Client: The target is GH25086, from Drosophila: MRTTRNYCNDKKLKNLVTFPEITIGQGKLKYIIAKVFVHDESEQSKIVIRGVPRVKYHFDVYDQLQKEASAQDLCTECLGGGQMVHDNDKKYIKIYGRLQRLGKADHLETREILRANSQYAAYNIDAESIGMDI

The starting binder is a nanobody: QVQLQESGGGSVQPGGSLTLSCAASGYTKHPYTSGWFRQAPGKENEGVAAIFNPRFRTTYADSVKGRFTISRDNAKDTVYLRMNSLKPEDTAIYYCASPGESPGSPEPKLYWGQGTQVTVSS

A model of the two together, with the target as the first chain:
Amino acid sequence: MRTTRNYCNDKKLKNLVTFPEITIGQGKLKYIIAKVFVHDESEQSKIVIRGVPRVKYHFDVYDQLQKEASAQDLCTECLGGGQMVHDNDKKYIKIYGRLQRLGKADHLETREILRANSQYAAYNIDAESIGMDI
Amino acid sequence: QVQLQESGGGSVQPGGSLTLSCAASGYTKHPYTSGWFRQAPGKENEGVAAIFNPRFRTTYADSVKGRFTISRDNAKDTVYLRMNSLKPEDTAIYYCASPGESPGSPEPKLYWGQGTQVTVSS
């Protein structure tokens, strides 16, 4: 049986390591890209993608992420957002649009994060290099 | 089933170097996040290093900063821990860990390797 020393520090790193990097629904989504990090240790961080269908505002997507992270004693910083189409039948993702109020989204970074995930390795991922307001 | 297999442990003298490997298999949805943890005799498990998606952002425990380097080879699904300037206090069993989803669980789980022994002594 493993034992943990300095339970708070070890638990937070384990929580960050475990925290899901990509959670996106199906269909037309509002998406965000965000930083999740250990409170007081902002260098202990990773980048996550969240996409939710049928929500009223992009802030609702970020609010859901903040609640998810807070439950694991993790902090967040929104890096941007936009629109996404996620079509599993066609193995296709489109990433487009931007929202200046939530930060500057880099859709090419989002594409590379998705491409690095084995679930999406065979997908055609079409990302706008310059986001346009939708 | 997700499997993690560590290798590269052994005995070295102080100041020596070792490189640990953690080969992963069995993922249907492979995360690019991995961590190294260690447990020394009579001590509790502690985090050593982690590597995160994207662009392989890394973090280290203060006790190993500047001496240890974590890296990842995506083509081989293998995470490395290069350990330089080893000290007797680095003696421990080293474990790699990666998150994975369990179909019957709402929370992701950490999957662990079996561990590899590193011994630093004169």
């Amino acid at each position: 049986m493993r034992t943990t020393r300095n339970y708070c520090n070890d638990k937070k790193l384990k929580n960050l390591v475990t925290f899901p990097e990509i959670t996106i629904g199906q269909g037309k989504l509002k998406y965000i890209i965000a930083k999740v990090f250990v409170h007081d240790e902002s260098e202990q961080s990773k980048i996550v993608i969240r996409g939710v269908p049928r929500v009223k505002y992009h802030f609702d997507v970020y609010d859901q992420l903040q609640k998810e992270a807070s439950a694991q004693d993790l902090c967040t910083e929104c890096l941007g957002g936009g629109q996404m189409v996620h079509d599993n039948d066609k193995k296709y993702i489109k990433i487009y649009g931007r929202l200046q109020r939530l930060g500057k989204a880099d859709h090419l970074e989002t594409r590379e994060i998705l491409r690095a995930n084995s679930q999406y390795a065979a997908y055609n991922i079409d990302a706008e290099s310059i986001g346009m307001d939708i | 089933q997700v499997q993690l297999q560590e290798s590269g442990g052994g005995s070295v003298q102080p100041g020596g170097s070792l490189t640990l490997s953690c080969a992963a298999s069995g993922y249907t949805k492979h995360p690019y996040t991995s961590g190294w943890f260690r447990q020394a005799p009579g001590k509790e498990n502690e985090g050593v290093a982690a590597i995160f998606n994207p662009r392989f952002r890394t973090t280290y425990a203060d006790s190993v900063k500047g001496r240890f380097t974590i890296s990842r080879d995506n083509a081989k699904d293998t995470v490395y821990l290069r350990m330089n300037s080893l000290k007797p206090e680095d003696t421990a069993i080293y474990y790699c860990a990666s998150p994975g989803e369990s179909p019957g669980s709402p929370e992701p789980k950490l999957y662990w390797g079996q561990g590899t022994q590193v011994t630093v002594s004169s």

Consultant: Every structure and binding effect here is computed rather than measured, and may be mistaken.

Client: Numbering each chain sequentially, would you expect p.Tyr32Ile with p.Pro54Asp to help this binder engage the target?

Consultant: No, the pair should hinder engagement. In the starting design, our template, CDR1's Tyr32 hydrogen-bonds to the backbone of target Ala116, and CDR2's Pro54 rests against target Ile47 and Ile113. The variant cannot be placed reliably. Losing a hydroxyl or putting charge beside hydrophobic residues could each be responsible.

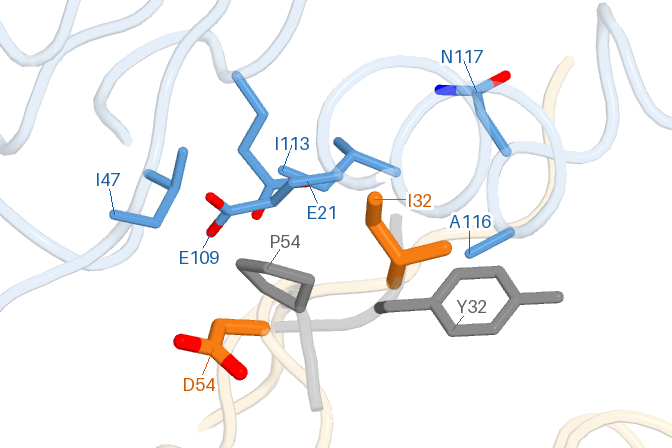
The p.Tyr32Ile and p.Pro54Asp swaps near target Ile47, Ile113 and Ala116, with old side chains gray, new ones orange and target residues blue. The close-ups each come from a single predicted structure, whose polar contacts are dashed; the text goes by what most predictions agree on, which may be fewer bonds.

Client: Does p.Phe52Ile bring about stronger binding than the template's?

Consultant: No, predicted binding weakens. Phe52 in CDR2 spans the target's helical Leu16 and Val17 and its strand residues Ser45 and Lys46. Isoleucine yields no dependable pose, perhaps because branching so near the backbone suits this patch poorly.

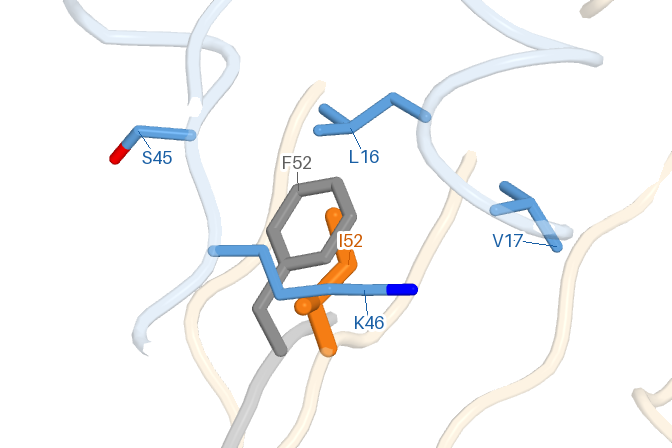
The p.Phe52Ile swap with target Leu16, Val17, Ser45 and Lys46.

Client: Is p.Leu110Val bad news for binding?

Consultant: No, it is predicted to be very good news, and this becomes the template. The CDR3 leucine touches target Lys14, whereas valine meets Thr18 in a shifted pose. Binder Gly100 gains a backbone-to-backbone hydrogen bond with that threonine, and binder Asn53 and Pro99 reach target Glu21, though binder Pro108 leaves target Pro20. The shorter side chain may let CDR3 settle more snugly.

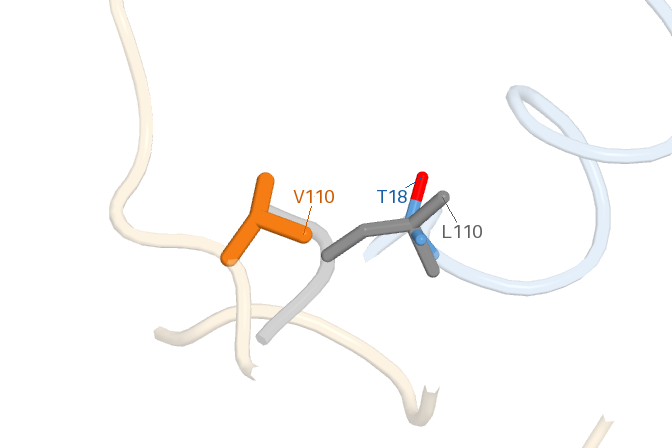
The p.Leu110Val swap beside target Thr18, with the old binder laid onto the new pose.

Client: Is p.Phe52Leu a gain-of-affinity substitution?

Consultant: No, predicted affinity is about unchanged, so the template stays. Phe52 now touches target Leu13, Leu16 and Gln44, and leucine keeps the latter two. As the pose shifts, binder Pro54 loses target Ile113 while binder Pro108 regains target Pro20. Leucine, branching farther out than isoleucine, may mimic the ring adequately.

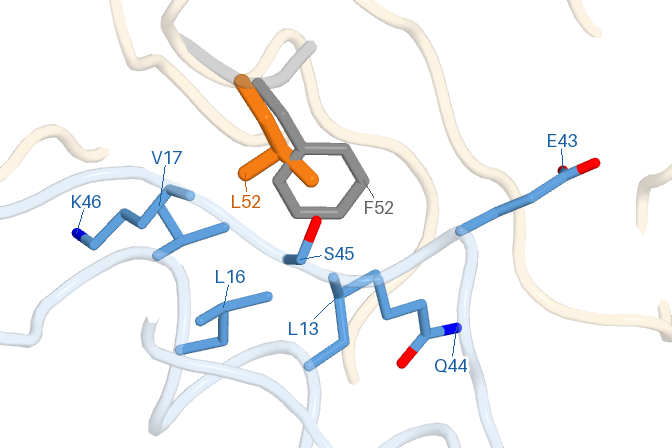
The p.Phe52Leu swap with target Leu13, Leu16 and Gln44.

Client: Does p.Thr33Ser with p.Asn53Gly strengthen the binder's hold?

Consultant: Yes, it strengthens predicted binding, and both swaps enter the template. In CDR1, serine keeps threonine's backbone and side-chain hydrogen bonds to target Glu21 but drops its contacts with target Val17 and Lys46. In CDR2, glycine gives up asparagine's bond to Glu21. Meanwhile, binder Tyr32 gains hydrogen bonds to target Glu21 and Ile47, and binder His30 gains one to target Ser118. Less bulk may let CDR1 seat better, but neither swap can be credited alone.

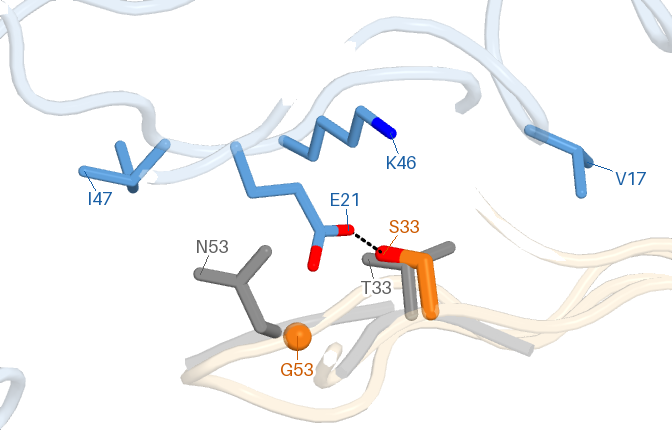
The p.Thr33Ser and p.Asn53Gly swaps with target Val17, Glu21, Lys46 and Ile47.

Client: Would you expect p.Phe52Val to help the binder engage?

Consultant: No, it should hinder engagement severely. In this template, the ring covers target Leu13, Leu16, Val17 and Gln44 through Lys46, while valine reaches only Lys46. Binder Glu46 also approaches the like-charged target Asp10. Valine is probably too short, and it shares isoleucine's early branching.

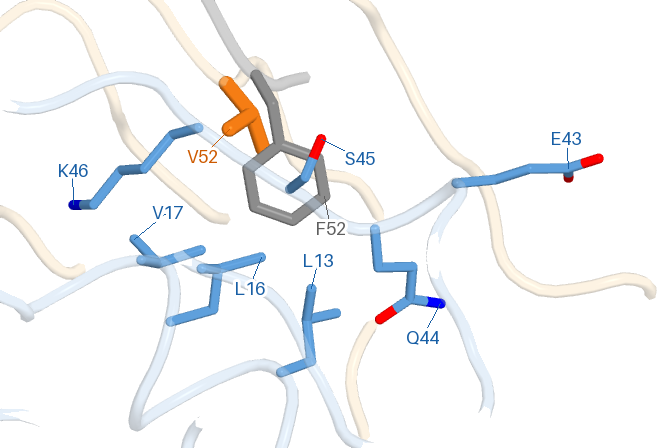
The p.Phe52Val swap with target Leu13, Leu16, Val17 and Gln44 through Lys46.

Client: Does p.Tyr32Leu with p.Ser98Tyr bring about stronger binding?

Consultant: No, modelled binding weakens. Tyr32 lies against target Glu21, Ile22 and Ile113 and hydrogen-bonds to the backbone of target Ile47. Leucine keeps only the backbone bond to Glu21 and moves against target Ala116. CDR3 position 98 merely grazes target Val17 and Thr18 either way. That points toward the lost tyrosine, though the swaps are not separated.

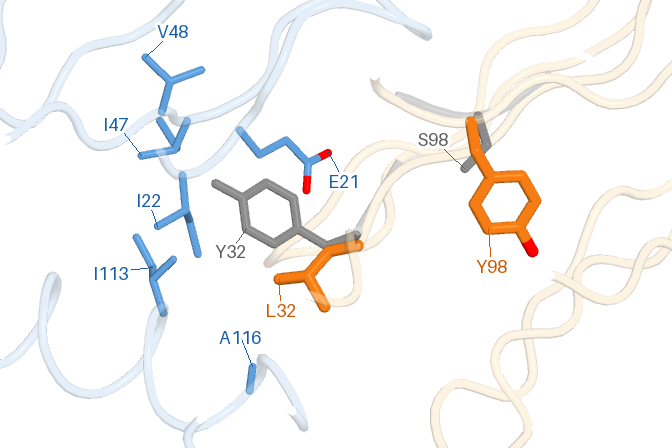
The p.Tyr32Leu and p.Ser98Tyr swaps, shown with target Glu21, Ile22, Ile47, Ile113 and Ala116.

Client: Is p.Gly100Asn bad news for binding?

Consultant: Yes, very bad news in the predictions. The CDR3 glycine's backbone bond to target Thr18 disappears, and asparagine leans on target Pro20 instead. The pose shifts, bringing binder Glu101 near the similarly negative target Glu21 and breaking binder His30's bonds to target Asn117 and Ser118. This close backbone approach may leave no room for a side chain.

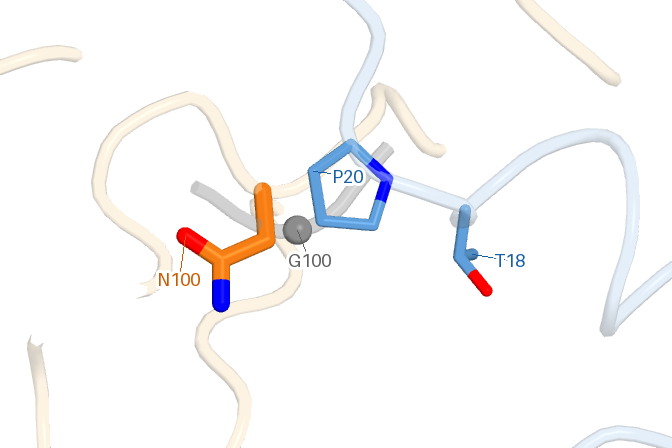
The p.Gly100Asn swap with target Thr18 and Pro20.

Client: Is p.Pro103Val a gain-of-affinity substitution?

Consultant: No, computed affinity is essentially unchanged, and the template keeps proline. Both residues touch target Thr23 and Glu68 from CDR3, and valine adds target Pro20 without evident benefit. This spot seems to accept either compact nonpolar residue.

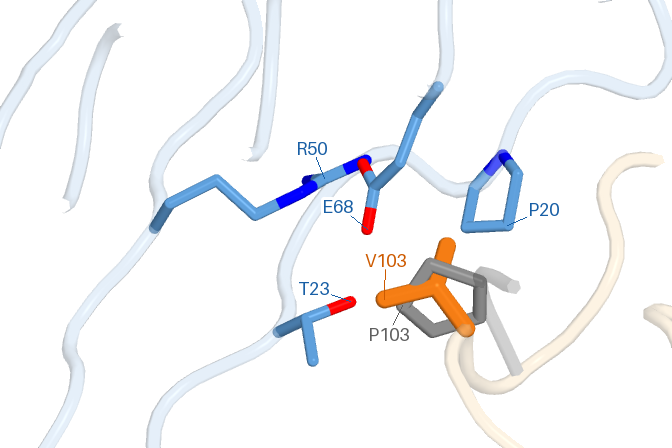
The p.Pro103Val swap with target Pro20, Thr23 and Glu68.

Client: Does p.Pro54Arg strengthen the binder's hold?

Consultant: No, predicted binding gets much weaker. Proline nestles against target Ile47 and Ile113, whereas the arginine variant has no trustworthy placement. Despite acidic target residues nearby, a long, charged side chain probably fits this hydrophobic spot badly, and CDR2 may miss proline's rigidity.

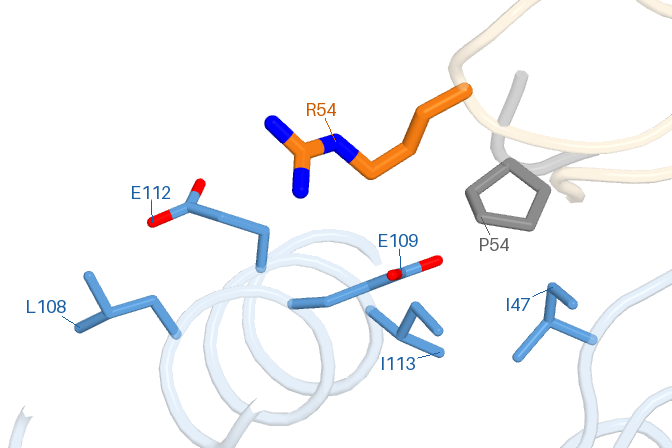
The p.Pro54Arg swap with target Ile47, Glu109, Glu112 and Ile113.

Client: Would you expect p.Ser33Gly to help engagement?

Consultant: No, it should hinder engagement greatly. Ser33 holds target Glu21 through both backbone and side chain, and glycine leaves the pose unresolved. The hydroxyl that serine and threonine share probably matters, although extra loop flexibility could also hurt.

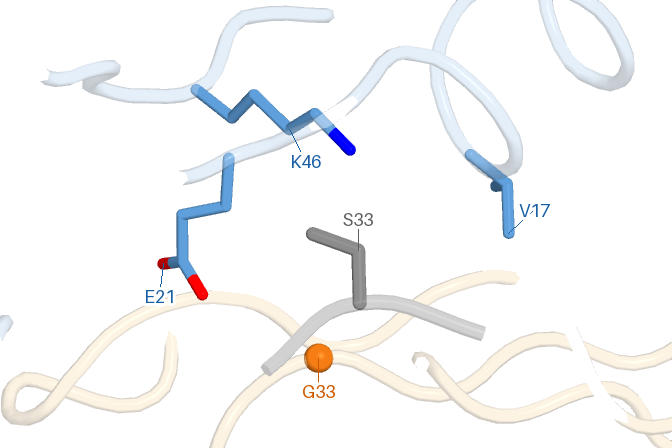
The p.Ser33Gly swap with target Val17, Glu21 and Lys46.

Client: Does p.Lys29Ser bring about stronger binding?

Consultant: No, predicted binding weakens sharply. CDR1's Lys29 lies along target Ile22 and Gln119. Serine keeps Gln119 and adds a hydrogen bond to target Asn117, but loses Ile22. Binder Tyr32 also loses Ile22 and its bond to target Ile47, and binder His30 loses its bond to target Ser118. Lysine's long carbon chain may brace the loop.

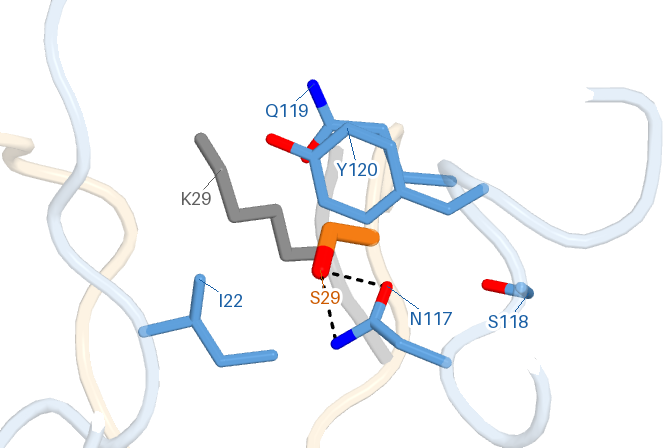
The p.Lys29Ser swap with target Ile22, Asn117, Ser118 and Gln119.

Client: Is p.Tyr32His bad news for binding?

Consultant: Yes, it is predicted to be very bad news. Histidine keeps the backbone bond to target Glu21 and the contact with target Ile113, but not tyrosine's contact with target Ile22 or its bond to target Ile47. Binder Lys29 and His30 lose contacts too. A ring alone seems insufficient without tyrosine's reach and hydroxyl.

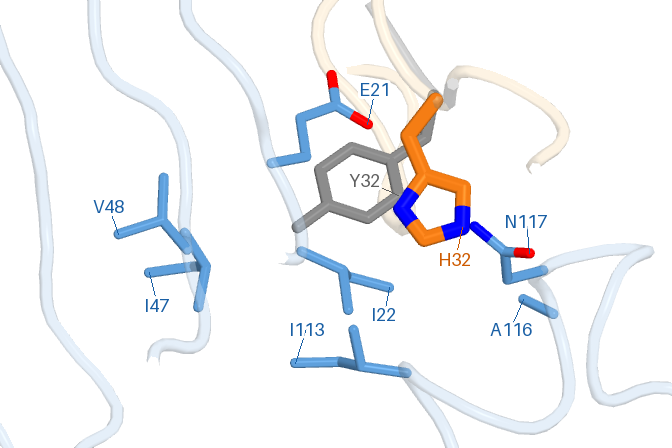
The p.Tyr32His swap with target Glu21, Ile22, Ile47 and Ile113.

Client: Is p.Ser33Glu with p.Glu101Leu a gain-of-affinity combination?

Consultant: No, it greatly reduces predicted affinity. Ser33 hydrogen-bonds to target Glu21, while CDR3's Glu101 only skims target Pro20 and Thr23. No credible pose emerges for the variant. A bulkier, negative residue facing Glu21 is the likelier cause, but the leucine cannot be cleared.

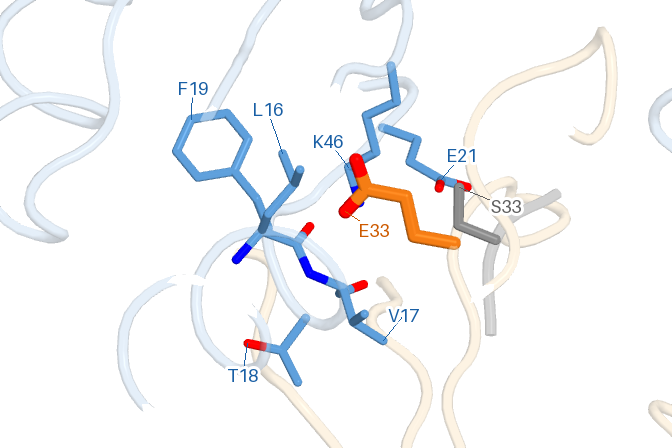
The p.Ser33Glu swap near target Val17, Glu21 and Lys46, with the variant laid onto the earlier design's pose.

Client: Does p.Pro99Asn strengthen the binder's hold?

Consultant: No, modelled binding gets far weaker. CDR3's Pro99 sits against target Glu21, and with asparagine the binder's position becomes uncertain. Proline may stiffen the loop so that neighbouring Gly100 can pair with target Thr18.

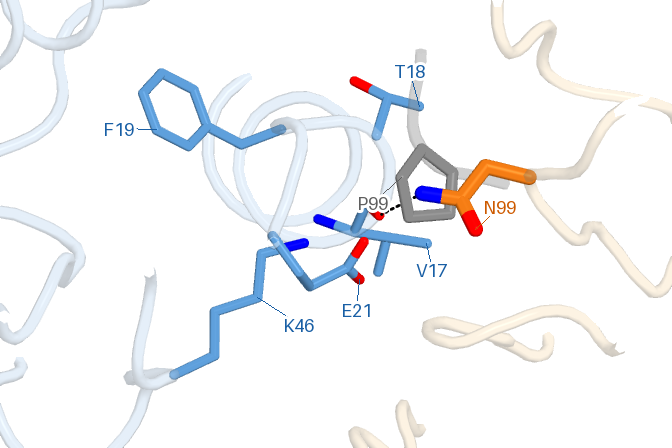
The p.Pro99Asn swap with target Val17, Thr18 and Glu21.

Client: Would you expect p.Thr28Leu to help engagement?

Consultant: No, it should hinder engagement markedly. This CDR1 threonine only brushes target Gln119, and leucine only brushes target Ser118, so its own contacts don't explain the result. The pose does shift: binder Lys29 trades target Ile22 for Ser118, and binder His30 loses its bonds to target Asn117 and Ser118. Thr28 may help shape the loop.

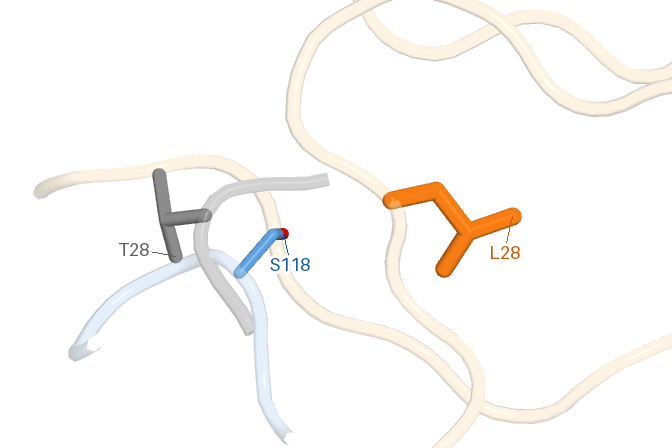
The p.Thr28Leu swap beside target Ser118, with the old binder laid onto the new pose.

Client: Which design comes out best overall?

Consultant: The template carrying p.Thr33Ser, p.Asn53Gly and p.Leu110Val. It is predicted to bind far better than the start, with moderate confidence in its interface.

Its sequence is: QVQLQESGGGSVQPGGSLTLSCAASGYTKHPYSSGWFRQAPGKENEGVAAIFGPRFRTTYADSVKGRFTISRDNAKDTVYLRMNSLKPEDTAIYYCASPGESPGSPEPKVYWGQGTQVTVSS

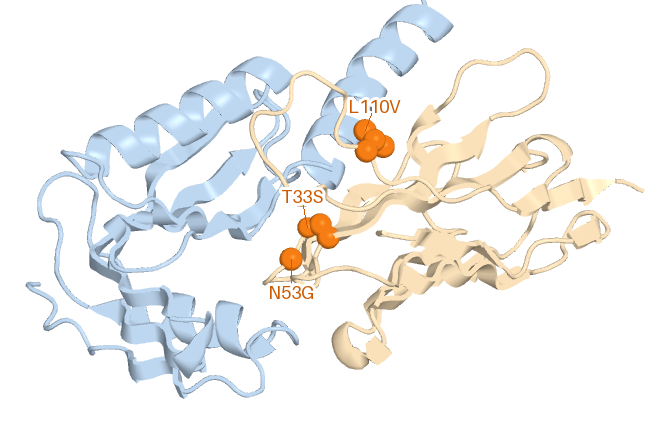
The whole final complex, with the target pale blue, the binder pale orange and side chains that differ from the start as orange spheres.

Client: What does this target want from a binder?

Consultant: In CDR1, the predictions favor a small hydroxyl residue at 33 facing target Glu21, and tyrosine at 32 reaching target Ile22, Ile47 and Ile113. They also favor keeping Thr28 and Lys29 beside His30, whose bond to target Ser118 disappears in many poorer variants.

In CDR2, they favor a sizeable hydrophobic residue at 52 against target Leu16 and Gln44: phenylalanine, or leucine on the template where it is tried. Proline suits position 54, against target Ile47 and Ile113, and glycine at 53 is favored together with Ser33.

In CDR3, they favor Pro99 against target Glu21, Gly100 pairing with the backbone of target Thr18, and valine over leucine at 110, while 103 takes proline or valine.

They disfavor isoleucine or valine at 52, charge at 54, replacing Tyr32, removing the hydroxyl at 33, and asparagine at 99 or 100. A new contact seems worth little if it unseats CDR1 or breaks the backbone pairing with target Thr18.